Reshaping a nanobody against gamma-butyrobetaine dioxygenase

A phenylalanine on a beta strand marks this site on gamma-butyrobetaine dioxygenase from Planctomycetota, amid a mix of hydrophobic and charged side chains.

Target sequence: MAFAPEKIRALREEGVFEIVWNEKRTSRYPFKFLRCECPCAACVNEFTGERMLDPATVPEDIDPTEVGFSGNYALKIKWSDGHHTGLYSWDHLERLANHLEKVNTGPVE

Starting nanobody: QVQLVESGGGLVQPGGSLRLSCAASGFTFDEYYINWVRQPPGKGLEWVSGISKDGGLRTYADSVEGRFTIIRDNDKKMVYLQMTSLKTEDTAVYYCARESKSVIHGRNGDFDVEGQGTQVTVSS

Folding the sequences together gives this model.
């Protein structure tokens, strides 16, 4: 069965998208990070995997303007720059969360 | 006293339309996100749609996307749910609920229902 989150929030004052997967795991995604990780064919070459989107073109104050669902497996997010073609599957969001956790562990000392 | 009063429900045939209203009083309305939630017969609360403080973010459950539109008027302290292409599955008591943070998807029990709700019945 596809893993569906228990709760999803858009925390606009903090600039993050928050997903509660279960009692033990909550993931937070900065809006610009999530916008830059859009998996659609306009943002990623589907044959090579190359990121076509230049992160410098995404405003620092990017916001979601509409959020919906694609069935029980993905989010559809419309962004304040007009971009709306990305489907963020739960699997994609989980992979991004794993990446963010590695980046956020910082130096031991 | 915080009040959220729902109205506009009724009996309608499949494919029909209704507009629900939520009148707010007793709090600073434009400091809160507002959600519509519903309780189908014999079931718990189900999130339907949400709207941010200024109306800039609108959210919809998959089951209603493309058919329902959430609208906010901060001057009148009103939130509306414009429902079209109604289905028998939309039969429920509808409530509005306020939130200090946006909730796009949640389990039943996460929403603080204040009013009596308004009954929507979609039947032939």
């Amino acid at each position: 069965m596809a893993f569906a989150p228990e709760k999803i929030r858009a925390l606009r004052e903090e600039g993050v998208f928050e997903i509660v997967w279960n009692e033990k795991r909550t993931s937070r995604y900065p809006f610009k990070f999530l916008r830059c990780e859009c998996p659609c064919a306009a943002c990623v070459n589907e044959f090579t995997g190359e990121r076509m989107l230049d992160p410098a073109t995404v405003p620092e104050d990017i916001d979601p303007t509409e959020v919906g669902f694609s069935g029980n497996y993905a989010l559809k997010i419309k962004w304040s720059d007009g971009h709306h073609t990305g489907l963020y599957s739960w699997d994609h969001l989980e992979r991004l969360a794993n990446h963010l956790e590695k980046v956020n562990t910082g130096p031991v000392e | 006293q915080v009040q959220l009063v729902e109205s506009g429900g009724g009996l309608v045939q499949p494919g029909g339309s209704l507009r629900l209203s939520c009148a707010a009083s007793g709090f600073t309305f434009d400091e809160y996100y507002i959600n519509w939630v519903r309780q189908p017969p014999g079931k718990g609360l189900e999130w339907v749609s949400g709207i941010s403080k200024d109306g800039g973010l609108r959210t919809y459950a998959d089951s209603v996307e493309g058919r329902f539109t959430i609208i906010r008027d901060n001057d009148k302290k009103m939130v509306y749910l414009q429902m079209t292409s109604l289905k028998t599955e939309d039969t429920a008591v509808y409530y509005c609920a306020r939130e200090s943070k946006s909730v796009i998807h949640g389990r039943n029990g996460d929403f603080d229902v204040e009013g009596q709700g308004t009954q929507v019945t979609v039947s032939s």

All structures and binding effects here came from computation rather than experiment. Numbering runs sequentially along each chain, not by an antibody scheme, and residues belong to the binder unless labelled as the target's.

Initially, Arg58 and Tyr60 paired backbones with the target strand bearing Thr65 and Val67, while Ile104 and His105 paired with target Ile8. Trp47 rested against target Phe69. Each mutant was made from the best design so far, the incumbent, and compared with it.

The first mutant combined Lys53Asn, Leu57Tyr, His105Met and Arg107Asn, and ranked far worse. Lys53 had formed a salt bridge with target Glu13, and the other three had supplied packing. No reliable binding pose emerged, so the cause remained unclear.

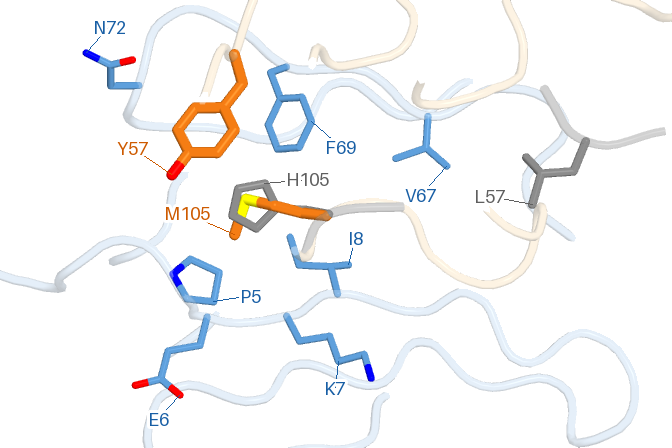
His105Met and Leu57Tyr, with old side chains gray, new ones orange, and target residues including Ile8, Val67 and Phe69 blue. These views use one predicted model apiece and draw its polar contacts as dashes; the description keeps to bonds found in a majority of the models.

Tyr33Phe, Ser52Asp, His105Tyr and Gly106Pro together ranked far better, and all were carried forward. Asp52 turned a hydrogen bond to target Arg12 into a salt bridge, and Pro106 settled against target Phe69. Phe33 made no lasting contact, and Tyr105 only grazed the target. Charge pairing and a stiffer loop may have helped, but no replacement was isolated.

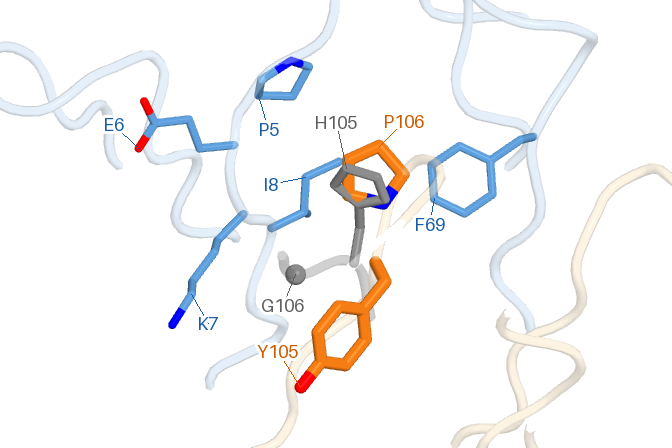
His105Tyr and Gly106Pro beside target Ile8 and Phe69.

Asp54Glu ranked lower. Aspartate had formed another salt bridge with target Arg12, whereas glutamate found no stable partner. Because the charge was preserved, the extra methylene probably carried the carboxylate out of position.

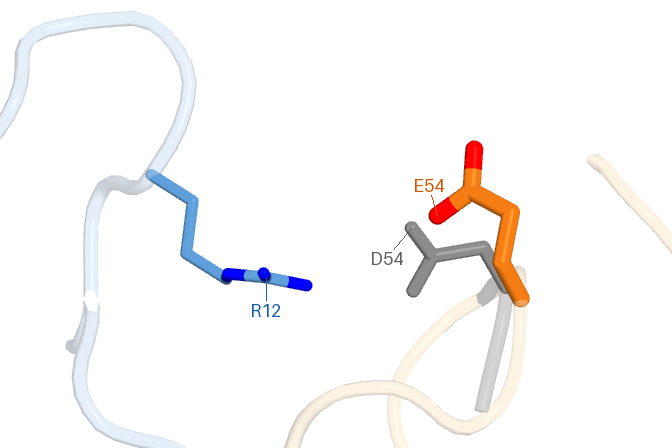
Asp54Glu with target Arg12.

With Leu57Gly, Thr59Ala, Ser102Asn and Ile104Val, predicted binding was greatly reduced. Leu57 had lain across target Arg12, Pro64, Thr65 and Glu66, while Thr59 and Ile104 both met target Val67. Shrinking all three plausibly removed too much packing, although the mutant could not be placed with confidence.

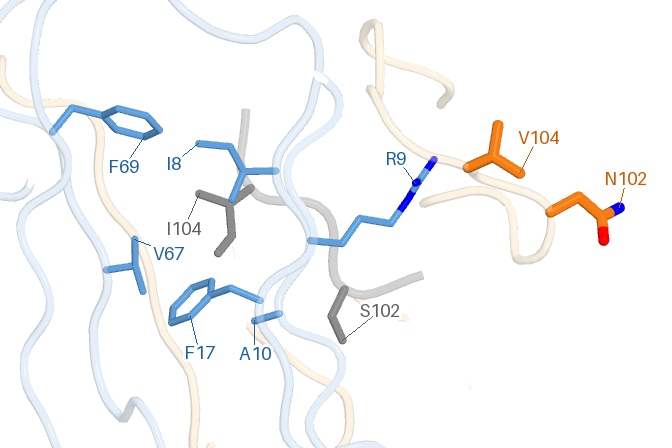
Ile104Val and Ser102Asn laid onto the earlier pose, near target Ile8, Ala10 and Val67.

Ile104Trp alone ranked far lower. Isoleucine had fitted against target Ile8, Val67 and Phe69. Tryptophan lay instead against target Arg9 and Ala10, and the backbone hydrogen bond to target Ile8 vanished. The indole was apparently too bulky for this hydrophobic patch.

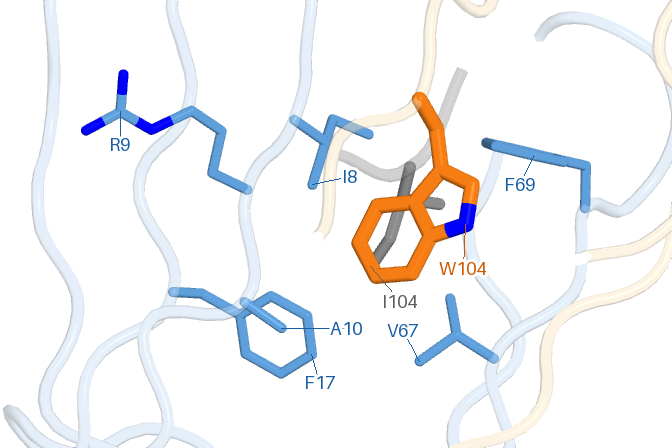
Ile104Trp among target Ile8, Arg9, Ala10 and Phe69.

Predicted binding was reduced by Asp52Tyr. The tyrosine leaned on target Arg12 and hydrogen-bonded to target Glu13, but the salt bridge was gone, as was the backbone bond from Ser102 to target Ala10. The new contacts seemingly did not repay those losses.

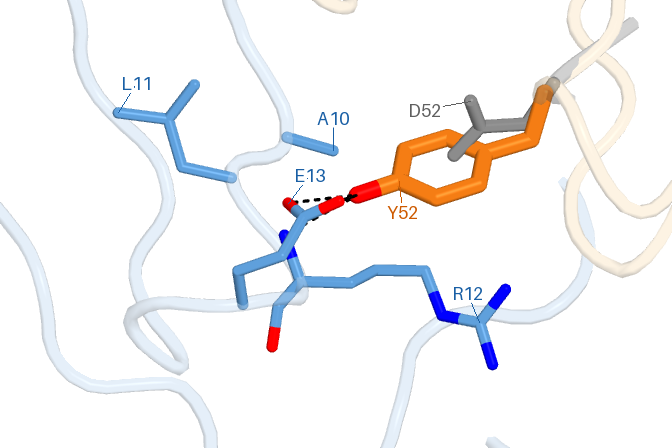
Asp52Tyr beside target Arg12 and Glu13.

A mutant carrying Asp52Ser, Lys53Glu, Asp110Arg and Asp112Glu ranked worse. Ser52 hardly reached target Arg12, Glu53 lost a marginal contact with target Glu13, and the other two positions had no steady partner before or after. The missing salt bridge was the likeliest cause.

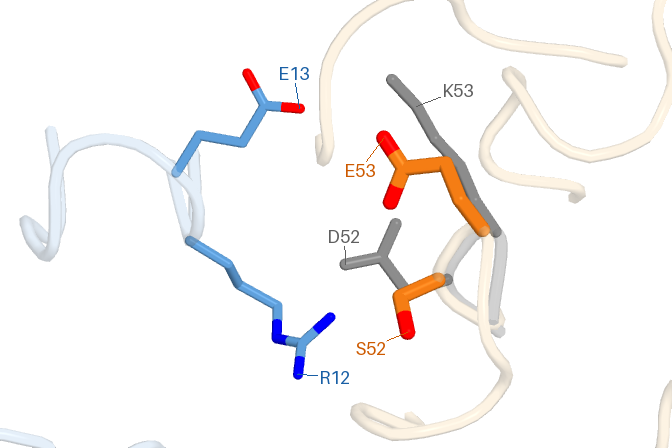
Asp52Ser and Lys53Glu with target Arg12 and Glu13.

Asp52Gly, Gly56Leu, Leu57Ile and Ser102Gly ranked far worse as a group, and gave no trustworthy pose. They removed a carboxylate facing target Arg12, added bulk near target Pro64 and probably loosened the backbone paired with target Ala10. Any of these could have contributed.

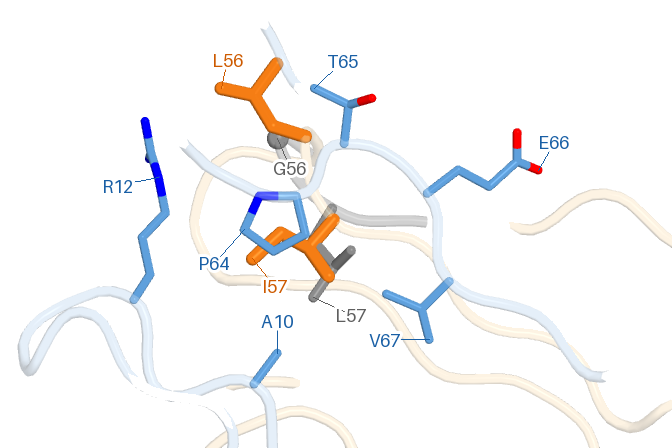
Leu57Ile and Gly56Leu near target Arg12, Pro64 and Thr65.

Combining Lys53Glu, Asp54Leu, Ile104Val and Tyr105Phe sharply reduced predicted binding. Target Arg12 lost both its salt bridge with Asp54 and its packing with Leu57. Val104 kept the backbone bond but no longer reached target Phe69, which Phe105, like the tyrosine, only brushed. The damage may have been shared between the charged and hydrophobic regions.

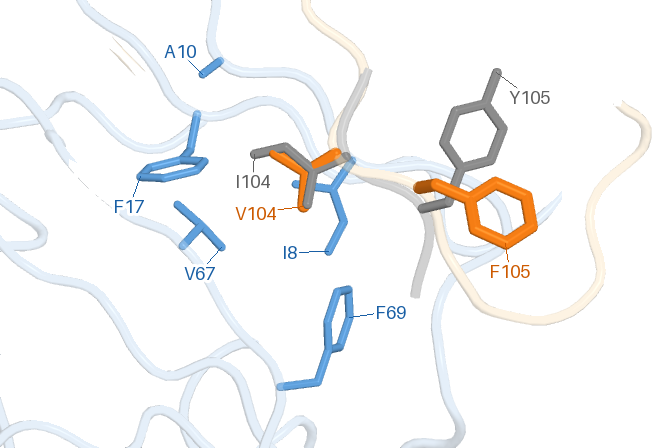
Ile104Val and Tyr105Phe with target Ile8, Val67 and Phe69.

Glu31Asp, Asp52Ser, Ser100Arg and Ser102Ala produced a mutant that ranked lower. Positions 31 and 100 made no lasting contact, and Ala102 preserved the backbone bond to target Ala10. Suspicion again fell on the lost salt bridge between Asp52 and target Arg12.

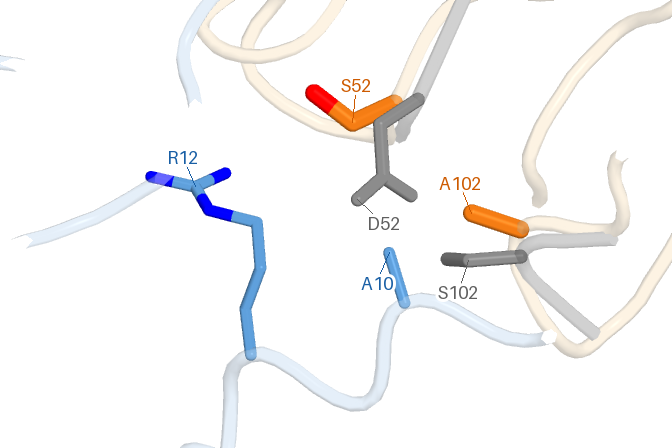
Ser102Ala and Asp52Ser beside target Ala10 and Arg12.

Ser102Asn on its own ranked higher and became the incumbent. Both residues made the same backbone bond to target Ala10, so that contact did not explain the gain. The replacement had already appeared in a much poorer mutant, a reminder that grouped changes can conceal a useful one.

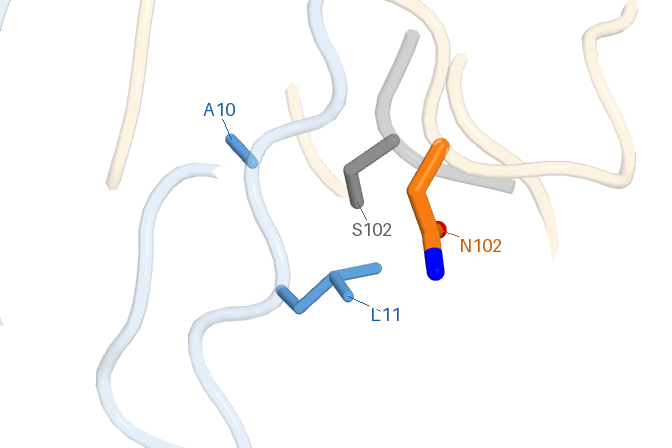
Ser102Asn with target Ala10 and Leu11.

Lys101Ile ranked worse than this new incumbent. A hydrogen bond with target Arg9 gave way to packing. Although Ile104 gained contact with target Phe69, Val103 left target Arg9, and Tyr105 lost the contact with target Pro5 and backbone bond to target Ile8 that it made in the incumbent. The replacement seems to have shifted the whole loop.

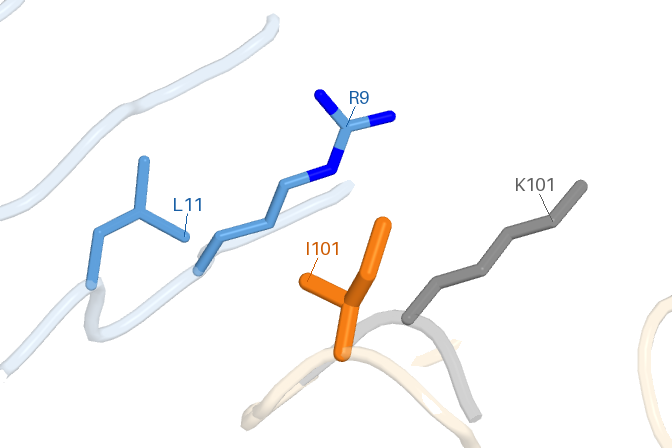
Lys101Ile beside target Arg9 and Leu11.

Next came Gly56Gln, Leu57Thr, Asn102Val and Pro106His, which ranked far lower. These changes altered both Leu57, with its broad packing around target Pro64, and the loop paired with target Ala10. Without a dependable pose, the contacts could not explain more.

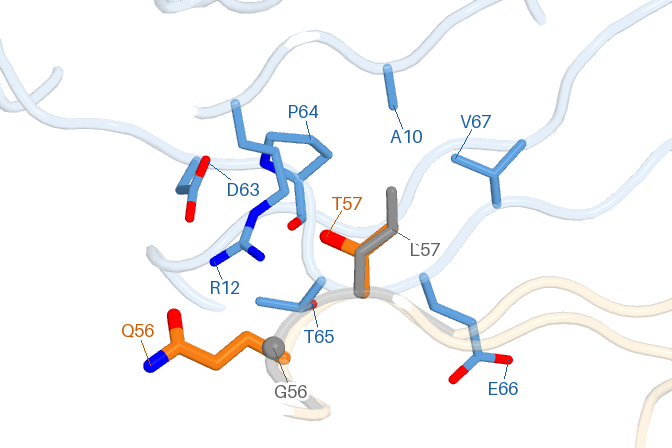
Leu57Thr and Gly56Gln laid onto the earlier pose, near target Arg12, Pro64 and Glu66.

Together, Asp52Ser, Lys101Thr, Val103Ile and Asp112Glu reduced predicted binding. Thr101 retained the hydrogen bond with target Arg9, but Ile103 only skimmed target Lys7 and Arg9, where valine had packed. Ser52 again gave up the salt bridge to target Arg12, so either loss might have mattered.

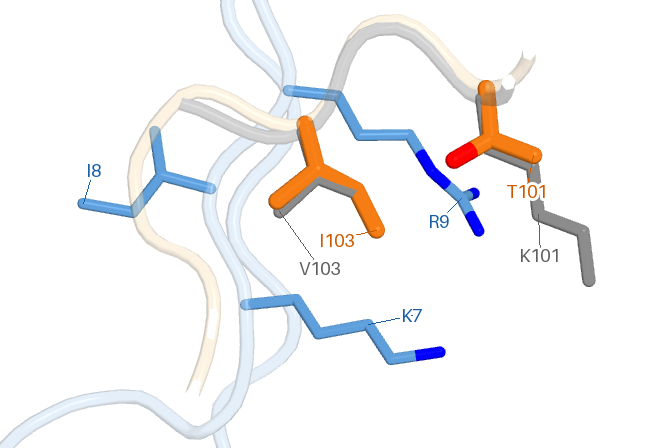
Val103Ile and Lys101Thr with target Lys7, Ile8 and Arg9.

The mutant bearing Asp52Ser, Arg58Lys, Asn102Ser and Asp110Arg ranked far worse, and its placement was uncertain. It removed an acid facing target Arg12 and undid the favorable change at 102, two costs that may have added up. Arg58 had bonded through its backbone, which lysine could in principle also do.

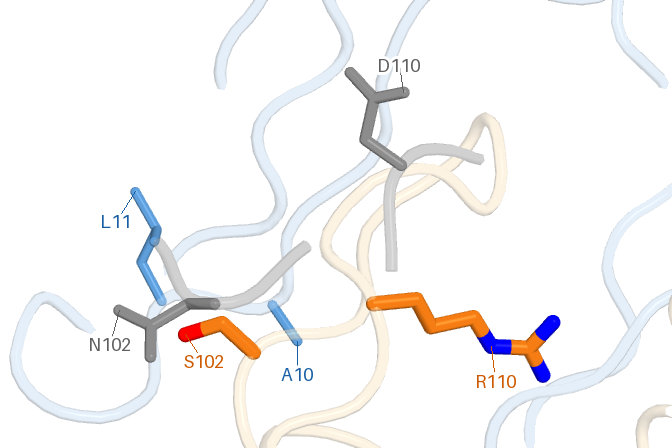
Asn102Ser and Asp110Arg, with target Ala10 and Leu11.

Arg107Lys left predicted binding essentially unchanged, and the incumbent stayed. Lysine kept the backbone bond and packing with target Glu6 but dropped a hydrogen bond to the backbone of target Ala4, which therefore appeared dispensable.

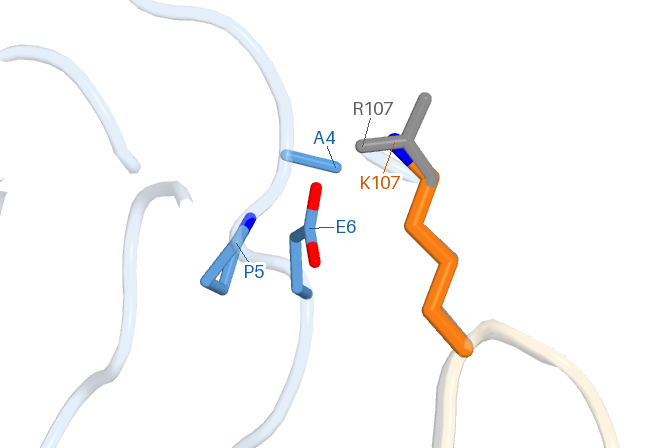
Arg107Lys beside target Ala4, Pro5 and Glu6.

With Tyr105Thr, the design ranked far lower. In the incumbent, tyrosine packed against target Pro5, Ile8 and Phe69, paired backbones with target Ile8 and hydrogen-bonded to target Asn72. Threonine barely reached the surface. Ile104 and Pro106 picked up target Phe69, but Ile104 lost target Ala10 and Phe17, suggesting that the ring had also held its neighbors in place.

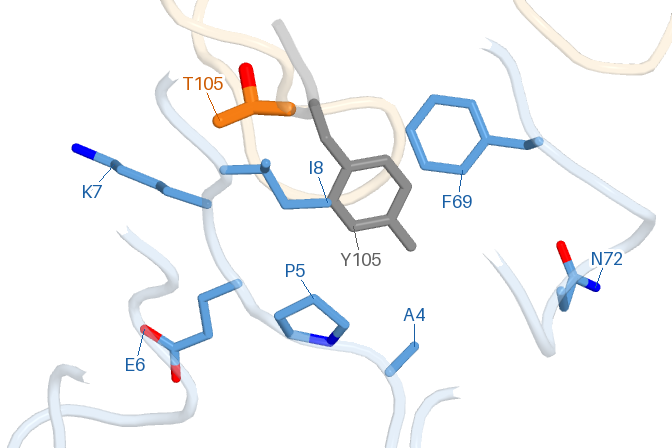
Tyr105Thr among target Pro5, Ile8, Phe69 and Asn72.

Arg107Leu ranked worse. Leucine kept the backbone bond to target Glu6 and packed against target Pro5 and Glu6, while Tyr105 lost its own contact with that proline. Since lysine had shed the bond to target Ala4 without penalty, the likelier costs were the disturbed tyrosine or the missing positive charge near target Glu6.

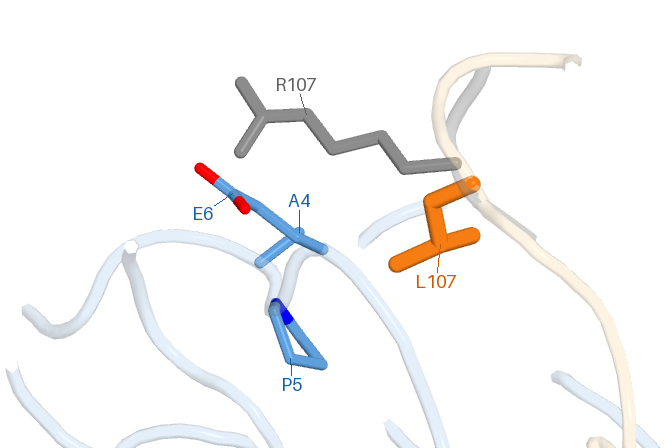
Arg107Leu beside target Ala4, Pro5 and Glu6.

The best design overall carried Tyr33Phe, Ser52Asp, Ser102Asn, His105Tyr and Gly106Pro. It ranked far better than the starting nanobody, and its interface was predicted with moderate confidence.

Final sequence: QVQLVESGGGLVQPGGSLRLSCAASGFTFDEYFINWVRQPPGKGLEWVSGIDKDGGLRTYADSVEGRFTIIRDNDKKMVYLQMTSLKTEDTAVYYCARESKNVIYPRNGDFDVEGQGTQVTVSS

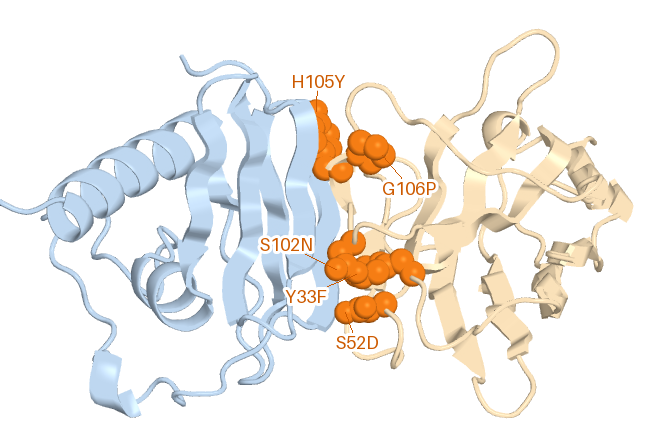
The final complex, with the target pale blue, the binder pale orange and side chains that differ from the start as orange spheres.

The predictions favored a binder that paired its backbone with two stretches of the target: Arg58 and Tyr60 along target Thr65 to Val67, and Asn102, Ile104, Tyr105 and Arg107 along target Glu6 to Ala10. They favored short acids at 52 and 54 around target Arg12, a medium-sized branched hydrophobe such as isoleucine at 104, tyrosine at 105, asparagine at 102, lysine at 101 and a positive charge at 107. Leu57 also looked worth keeping, though it was only changed in groups. They disfavored neutralizing position 52, lengthening the acid at 54, placing a large ring at 104, shrinking 105, and exchanging the basic residues at 101 or 107 for hydrophobic ones.